# Editing a nanobody against a MerR family regulator

The surface this nanobody covers is mostly helical, with short stretches of loop, and mixes arginines with tyrosines and small aliphatic side chains. It belongs to a MerR family transcriptional regulator from Thermobaculum terrenum, and the sequence here may be just one domain.

Target: MDQDKRLTYYRIETASQVVGMPPATIRYYARVGLVRTRREGREELLDEQEIARLRRIRRLREDLGINTAGVEVVMRLLDELESLRARLAETR

Starting nanobody: QVQLQESGGGLVQAGGSLRLSCAASGIRISVALLAWYRQTPGKQRERIAIIARFKPPEYVDSVKGRFTISRDDAKNTMYLQMNSLIPEDTAVYYCNLEKNDDDNVRSFWGRGTQVTVSS

Predicted complex (target, then binder):
């Protein structure tokens, strides 16, 4: 049975090291809504799902050569696609 | 050169309205993160409204329901509609633009426009 899972949270500086992306870039992506952060005191934290999103952003930029504006569009479209698929699954 | 120019500030009675404008040159606002800040003397600048390309605008609680941030990409201009003004809204208001160019996040600021709300 799935129960509450242990969530690992990363400070932005740690996420920067793990993903290979500058902290300022991660903060920018949080401000534009490409990743979500949880504020705990003075810290901004990312969970592992958001780390995975940052890695996807990095792959789009580096492996496919998609520029910054294009990555924002792709991630928005992927989010919309997942939303539509979830709604479709509910009507089946 | 990137330049941001605020306008629309001034003196207004409590309960009144103002619309601030921020005209940009040297950069297209359509590819940027846009915000309004305000600052009272002796305090740090406070971000009061932010608008990104693909999510709804966000506001601090003190201005929610009274202020509306918007953008006109064709005019390359951002706006702040301020309604139901109170003396506590008295501050210098700054427009801010941020752009990420391949991990080089650049931040640009206007010179500010004074808003004074009299009781």

Residues are numbered sequentially along each chain, without an antibody numbering scheme. Every structure below, and every gain, loss or tie, is estimated by computation rather than measured.

Each mutant is built from and compared with the parent, meaning the best design so far. All edits are in the binder, mostly in or beside its variable loops, CDR1, CDR2 and CDR3.

## Mutant 1

What happens when D103E lengthens an acidic side chain in CDR3?

The edit is computed to be unfavorable. The parent's D103 lies against target P22 and T25, hydrogen bonds to T25 and forms a salt bridge with R61. Glutamate keeps the charge, but the mutant cannot be placed reliably on the target, so the cause is unclear.

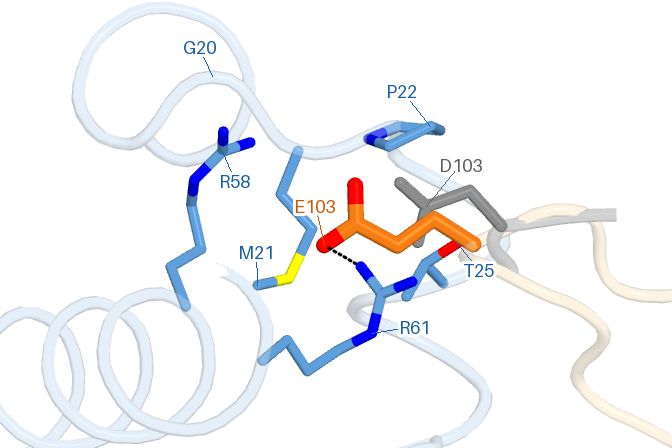
D103E near target P22, T25, R58 and R61, with the old side chain gray, the new one orange and target residues blue. The close-ups each come from a single predicted structure, whose polar contacts are dashed; the text follows the consensus of the predictions, so the two can differ.

## Mutant 2

How does E98D, which shortens an acid in CDR3, compare?

It is computed to be about neutral. Both E98 and D98 form a salt bridge with target R31, which suggests that the flexible arginine can meet a carboxylate at either length. The parent keeps E98.

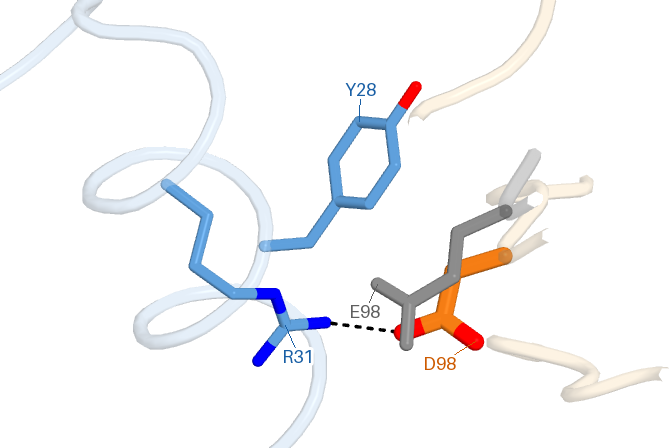
E98D beside target Y28 and R31.

## Mutant 3

What comes of combining L33V in CDR1 with D103F in CDR3?

The pair is computed to be strongly unfavorable. Binder L33 rests on target Y28, R31 and V32, and valine has less reach. Phenylalanine at 103 can replace neither the hydrogen bond to target T25 nor the salt bridge to R61. Either edit could be responsible, and no dependable model of the complex emerges.

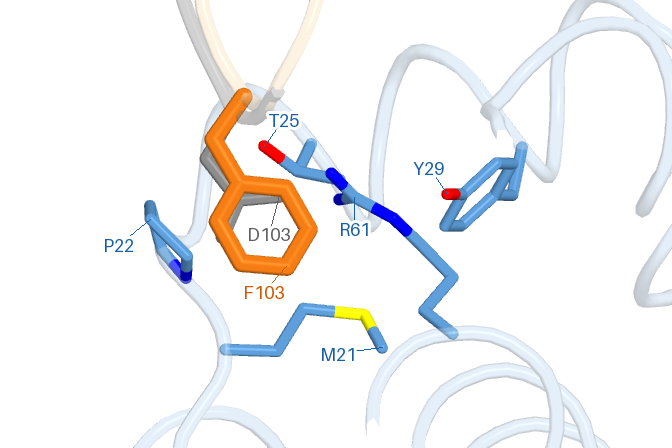
D103F among target M21, P22, T25, Y29 and R61.

## Mutant 4

What if D103G removes that CDR3 side chain altogether?

The computed effect is strongly unfavorable, and the binder's placement becomes uncertain. Glycine has no side chain to offer target P22, T25 or R61, and it may also loosen the loop. The aspartate's contacts appear to matter.

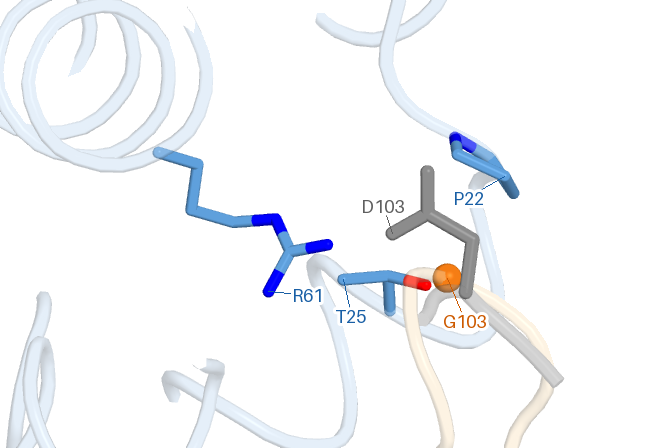
D103G near target P22, T25 and R61.

## Mutant 5

How do A32G in CDR1 and N100D in CDR3 fare together?

They are computed to be favorable, and this mutant becomes the parent. Like N100, binder D100 lies against target Y28 and T68 with a backbone hydrogen bond to T68, but it adds further hydrogen bonding to that threonine. A carboxylate is a good acceptor for a hydroxyl, which may explain the gain.

Binder A32 had no consistent contact, while G32 grazes target Y28. Meanwhile, binder L33 slips off target Y28, and D103 loses its packing against T25. Neither edit can be credited alone.

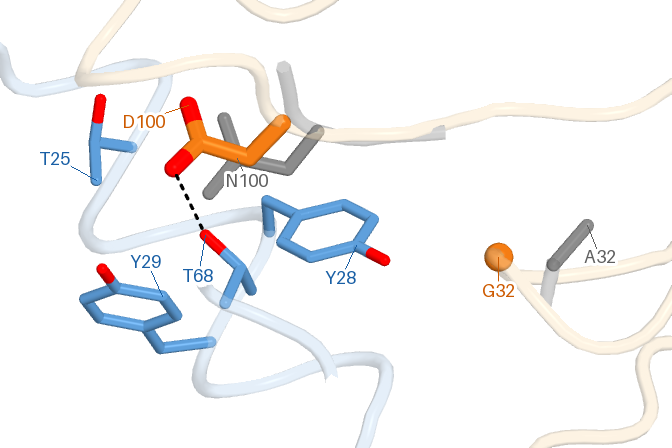
N100D and A32G with target T25, Y28, Y29 and T68.

## Mutant 6

What does L33F, an aromatic replacement in CDR1, do?

This edit is computed to be unfavorable. The ring keeps leucine's contacts with target R31 and V32 and also reaches Y28, but binder D100 loses its backbone hydrogen bond to target T68. The extra bulk may shift the binder at the expense of CDR3.

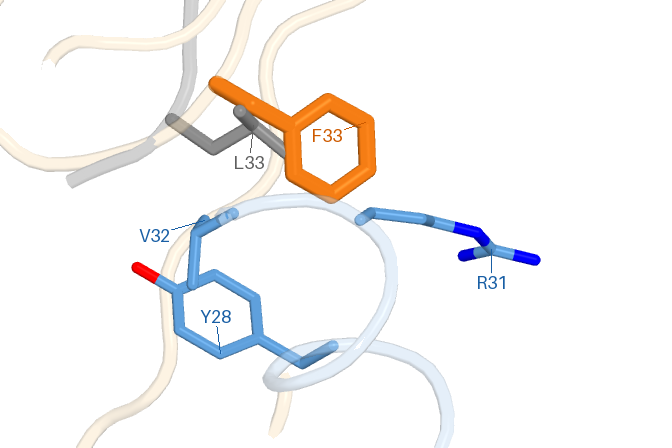
L33F against target Y28, R31 and V32.

## Mutant 7

Does S30N, an exchange of polar residues in CDR1, make a difference?

Yes, it is computed to be unfavorable. Neither side chain holds a steady contact with the target, so the effect is probably indirect. Binder V31 gains contact with target A69, and binder R47 moves away from the like charge of target R31. However, binder K55 loses its packing on target V32, and V105 leaves target A24.

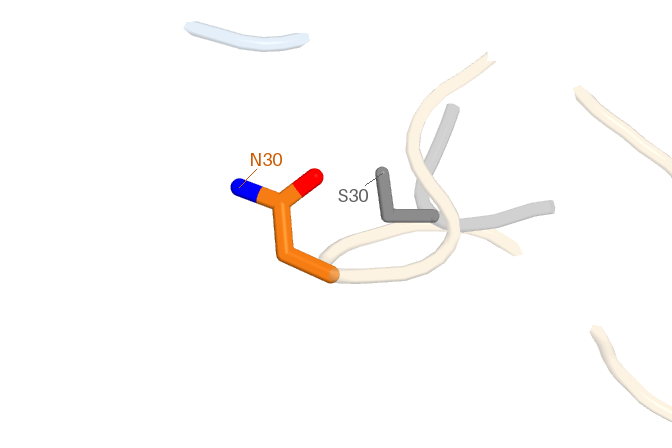
S30N, with no target residue close enough to be drawn.

## Mutant 8

What follows from V31E in CDR1 together with D103E in CDR3?

The combination is computed to be favorable, and both edits are carried forward. Binder position 31 only brushes target Y28, before and after. D103 contacted target P22, T25 and R61, whereas the longer E103 lies along M21, P22, T25 and R61, makes a backbone hydrogen bond with T25 and forms salt bridges with both R58 and R61. Binder L33 also regains target Y28, and D100 gains a hydrogen bond to target Y29.

Reaching further into this basic patch is a plausible benefit. Yet D103E alone was unfavorable in mutant 1, so any advantage seems to depend on the accompanying E31, G32 or D100.

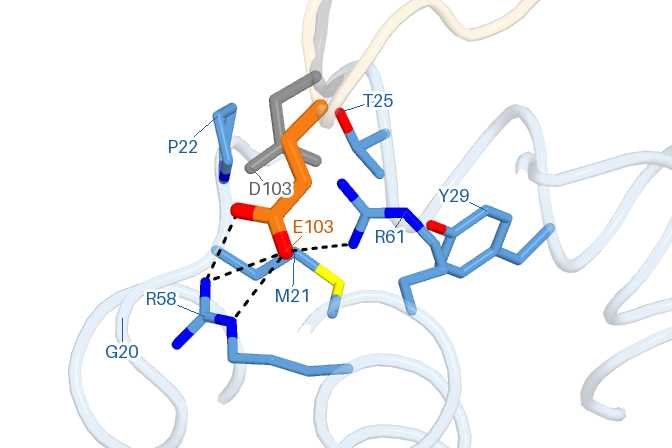
D103E among target M21, P22, T25, R58 and R61.

## Mutant 9

How does the design respond to R53N in CDR2?

The change is computed to be strongly unfavorable. In this parent, binder R53 forms a salt bridge with target E72, which the short, neutral asparagine hardly reaches. Binder E103 also loses its packing against target T25 and R61, suggesting that the bridge helps seat the whole nanobody.

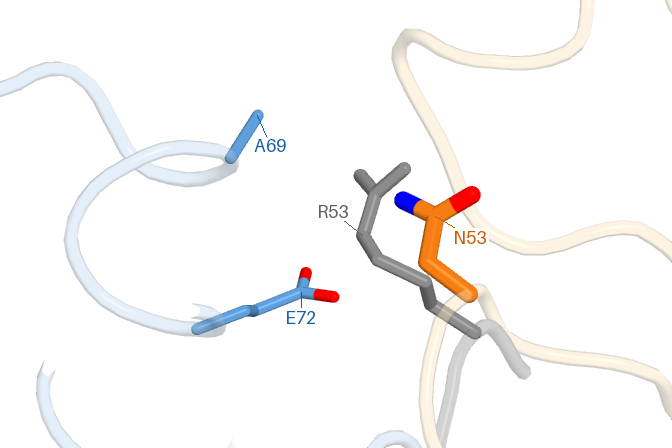
R53N near target A69 and E72.

## Mutant 10

What is the effect of D102N, which turns a CDR3 acid into an amide?

It is computed to be favorable, and N102 joins the parent. The salt bridge from binder position 102 to target R61 becomes a hydrogen bond. Binder V105 gains contact with target T25, while E103 gives up P22.

Since E103 already pairs with R61, a neutral neighbor may keep a useful contact while easing repulsion within a very acidic loop.

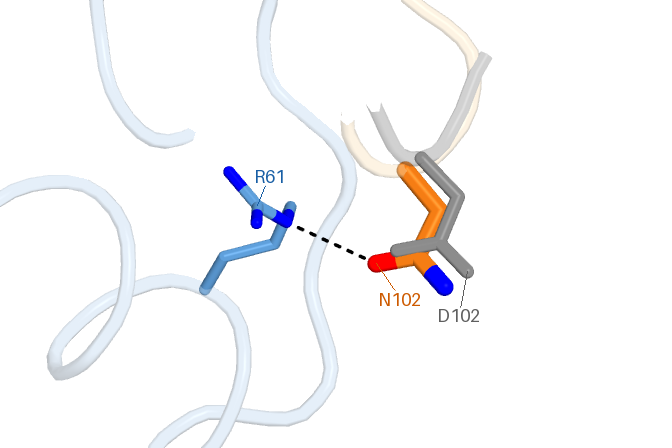
D102N beside target R61.

## Mutant 11

Where does pairing D100Y with E103G, both in CDR3, lead?

The result is computed to be strongly unfavorable, with no trustworthy binding geometry. Tyrosine puts a large ring where D100 hydrogen bonds to target Y29 and T68, and glycine removes the acid that bridges target R58 and R61. Both are plausible causes.

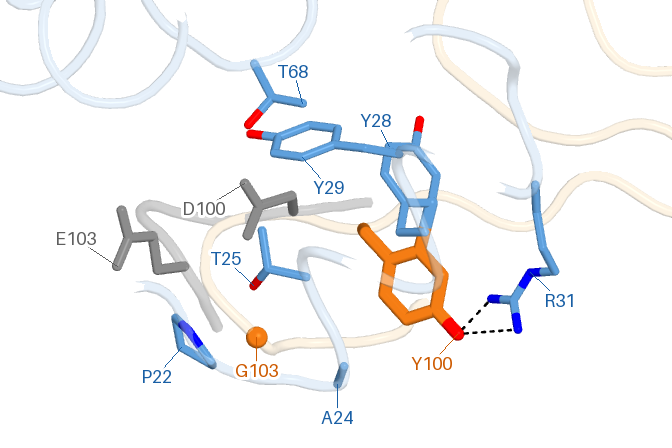
D100Y and E103G near target T25, Y28, Y29 and T68.

## Mutant 12

How does a small polar residue perform in CDR3, as in D100S?

D100S is computed to be strongly unfavorable, and the modelled complex is unreliable. Serine can hydrogen bond, but it is shorter than aspartate and uncharged. It probably cannot engage target Y29 and T68 together while also lying against Y28.

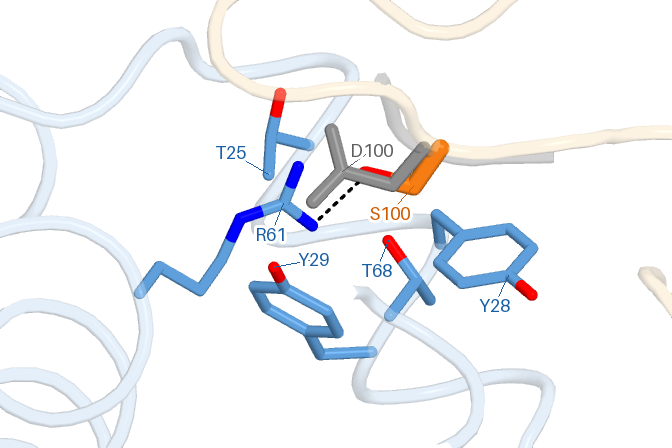
D100S with target Y28, Y29 and T68.

## Mutant 13

What happens with L33R in CDR1 and R53I in CDR2?

Together they are computed to be strongly unfavorable, leaving the binder without a settled position. L33R puts a positive charge where leucine rested on target Y28, V32 and the positively charged R31. R53I removes the salt bridge to target E72, as in mutant 9. Their separate costs are unknown.

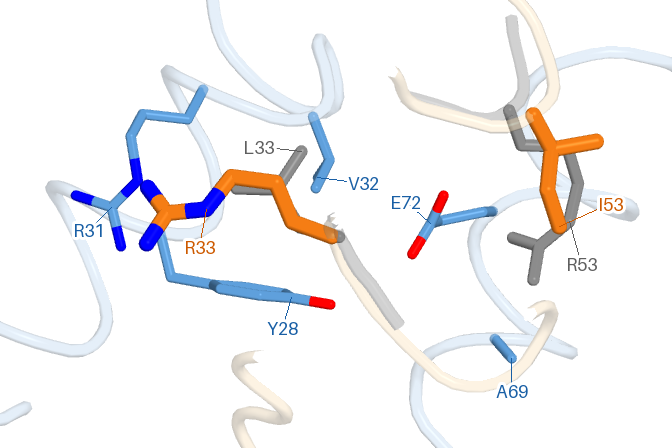
L33R and R53I, laid onto the parent's pose, near target Y28, R31, V32 and E72.

## Mutant 14

How does L33F in CDR1 fare alongside N104S in CDR3?

This pairing is computed to be strongly unfavorable and yields no convincing pose. The parent's L33 already covers target Y28, R31 and V32, while N104 only skims target T25. Mutant 6 casts suspicion on the phenylalanine, but N104S could also disturb the shape of its loop.

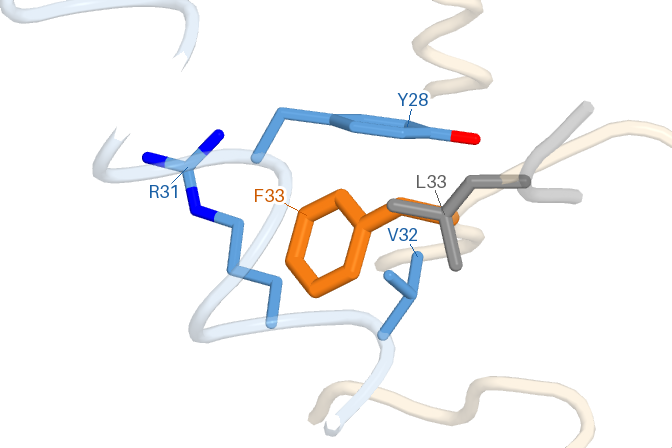
L33F beside target Y28, R31 and V32.

## Mutant 15

What do G32V in CDR1 and F54Y in CDR2 produce?

Their joint effect is computed to be strongly unfavorable. Valine adds a branched side chain where binder G32 just meets target Y28. Tyrosine adds a hydroxyl to the ring that lies across target E72, V73 and R76. Either might crowd the interface, but the model is too uncertain to tell.

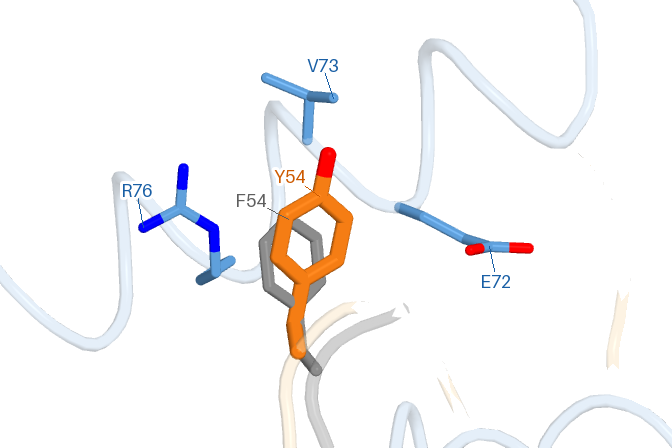
F54Y against target E72, V73 and R76.

## Mutant 16

What about F54P in CDR2 with E103D in CDR3?

The mutant is computed to be strongly unfavorable, and its docking is unresolved. Proline removes the aromatic ring from target E72, V73 and R76 and constrains the backbone. Aspartate shortens the side chain that reached target M21 and R58. Both edits could contribute.

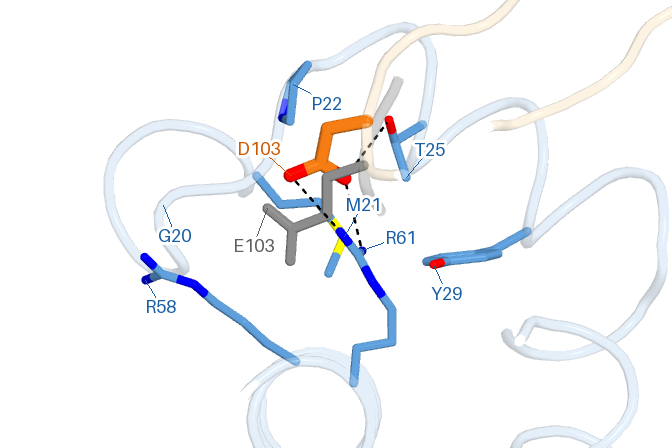
E103D near target M21, T25, R58 and R61.

## Mutant 17

How does D100M, with its flexible nonpolar side chain, work in CDR3?

Methionine here is computed to be strongly unfavorable, with no reliable placement. It might pack against the target's tyrosines, but it cannot reproduce the carboxylate's hydrogen bonding to Y29 and T68. Taken with D100S, this suggests that neither packing nor polarity alone is enough.

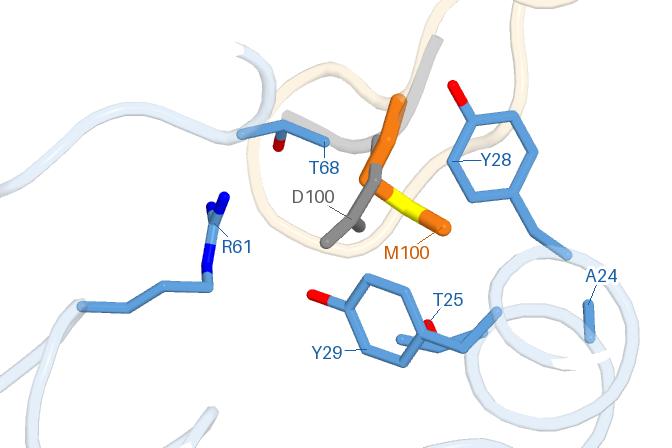
D100M among target Y28, Y29 and T68.

## Mutant 18

What happens when D100N and E103D restore the starting residues at these CDR3 positions?

The reversal is computed to be strongly unfavorable. Binder N100 keeps target Y28 and a backbone hydrogen bond to T68, but loses Y29 and its other contacts with T68. Binder D103 contacts target P22, T25 and R61 without reaching M21 or R58.

The losses spread: binder L33 leaves target Y28, N102 loses its hydrogen bond to R61, and V105 leaves T25. This supports the value of D100 and E103 as a pair without ranking them.

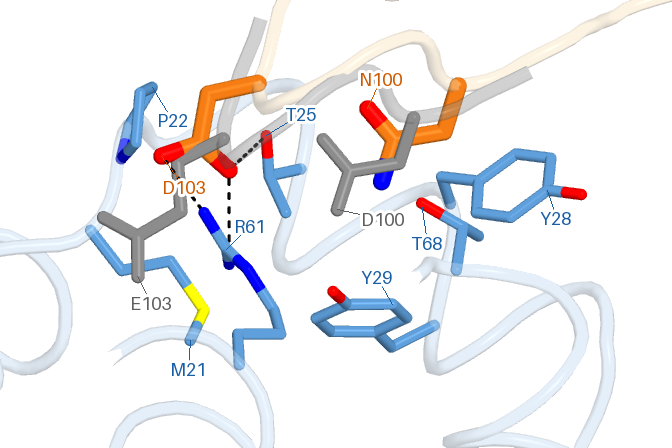
E103D and D100N with target M21, P22, T25, Y28, Y29, R61 and T68.

## What this target wants from a binder

The best design is mutant 10, which carries V31E, A32G, N100D, D102N and D103E. It is computed to be far more favorable than the start, with a confidently predicted interface.

Final nanobody: QVQLQESGGGLVQAGGSLRLSCAASGIRISEGLLAWYRQTPGKQRERIAIIARFKPPEYVDSVKGRFTISRDDAKNTMYLQMNSLIPEDTAVYYCNLEKDDNENVRSFWGRGTQVTVSS

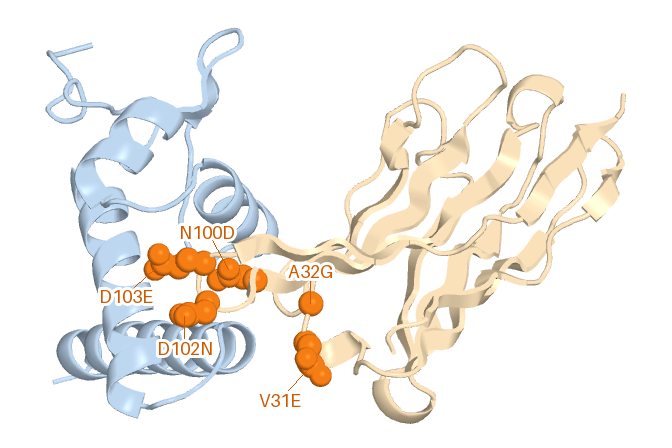
The final complex, with the target pale blue, the binder pale orange and side chains that differ from the start as orange spheres.

The predictions favor precisely placed acids in CDR3. Binder position 100 suits aspartate, which accepts hydrogen bonds from target Y29 and T68. Position 103 suits glutamate reaching target R58 and R61, though this is seen only alongside E31, G32 and D100. Position 98 can pair either acid with target R31, while 102 does better as a neutral amide.

Elsewhere, the models favor a medium-sized aliphatic residue at binder position 33, against target Y28, R31 and V32, and a long positive side chain at 53, facing target E72. Binder F54 covers target E72, V73 and R76, although it was never edited alone. The unedited binder K55 hydrogen bonds to the backbone of target R31, and V105 rests on target T25 and Y28.

The predictions argue against enlarging binder L33, removing the charge at 53, 100 or 103, and assuming that a residue away from the target, such as S30, is free to change.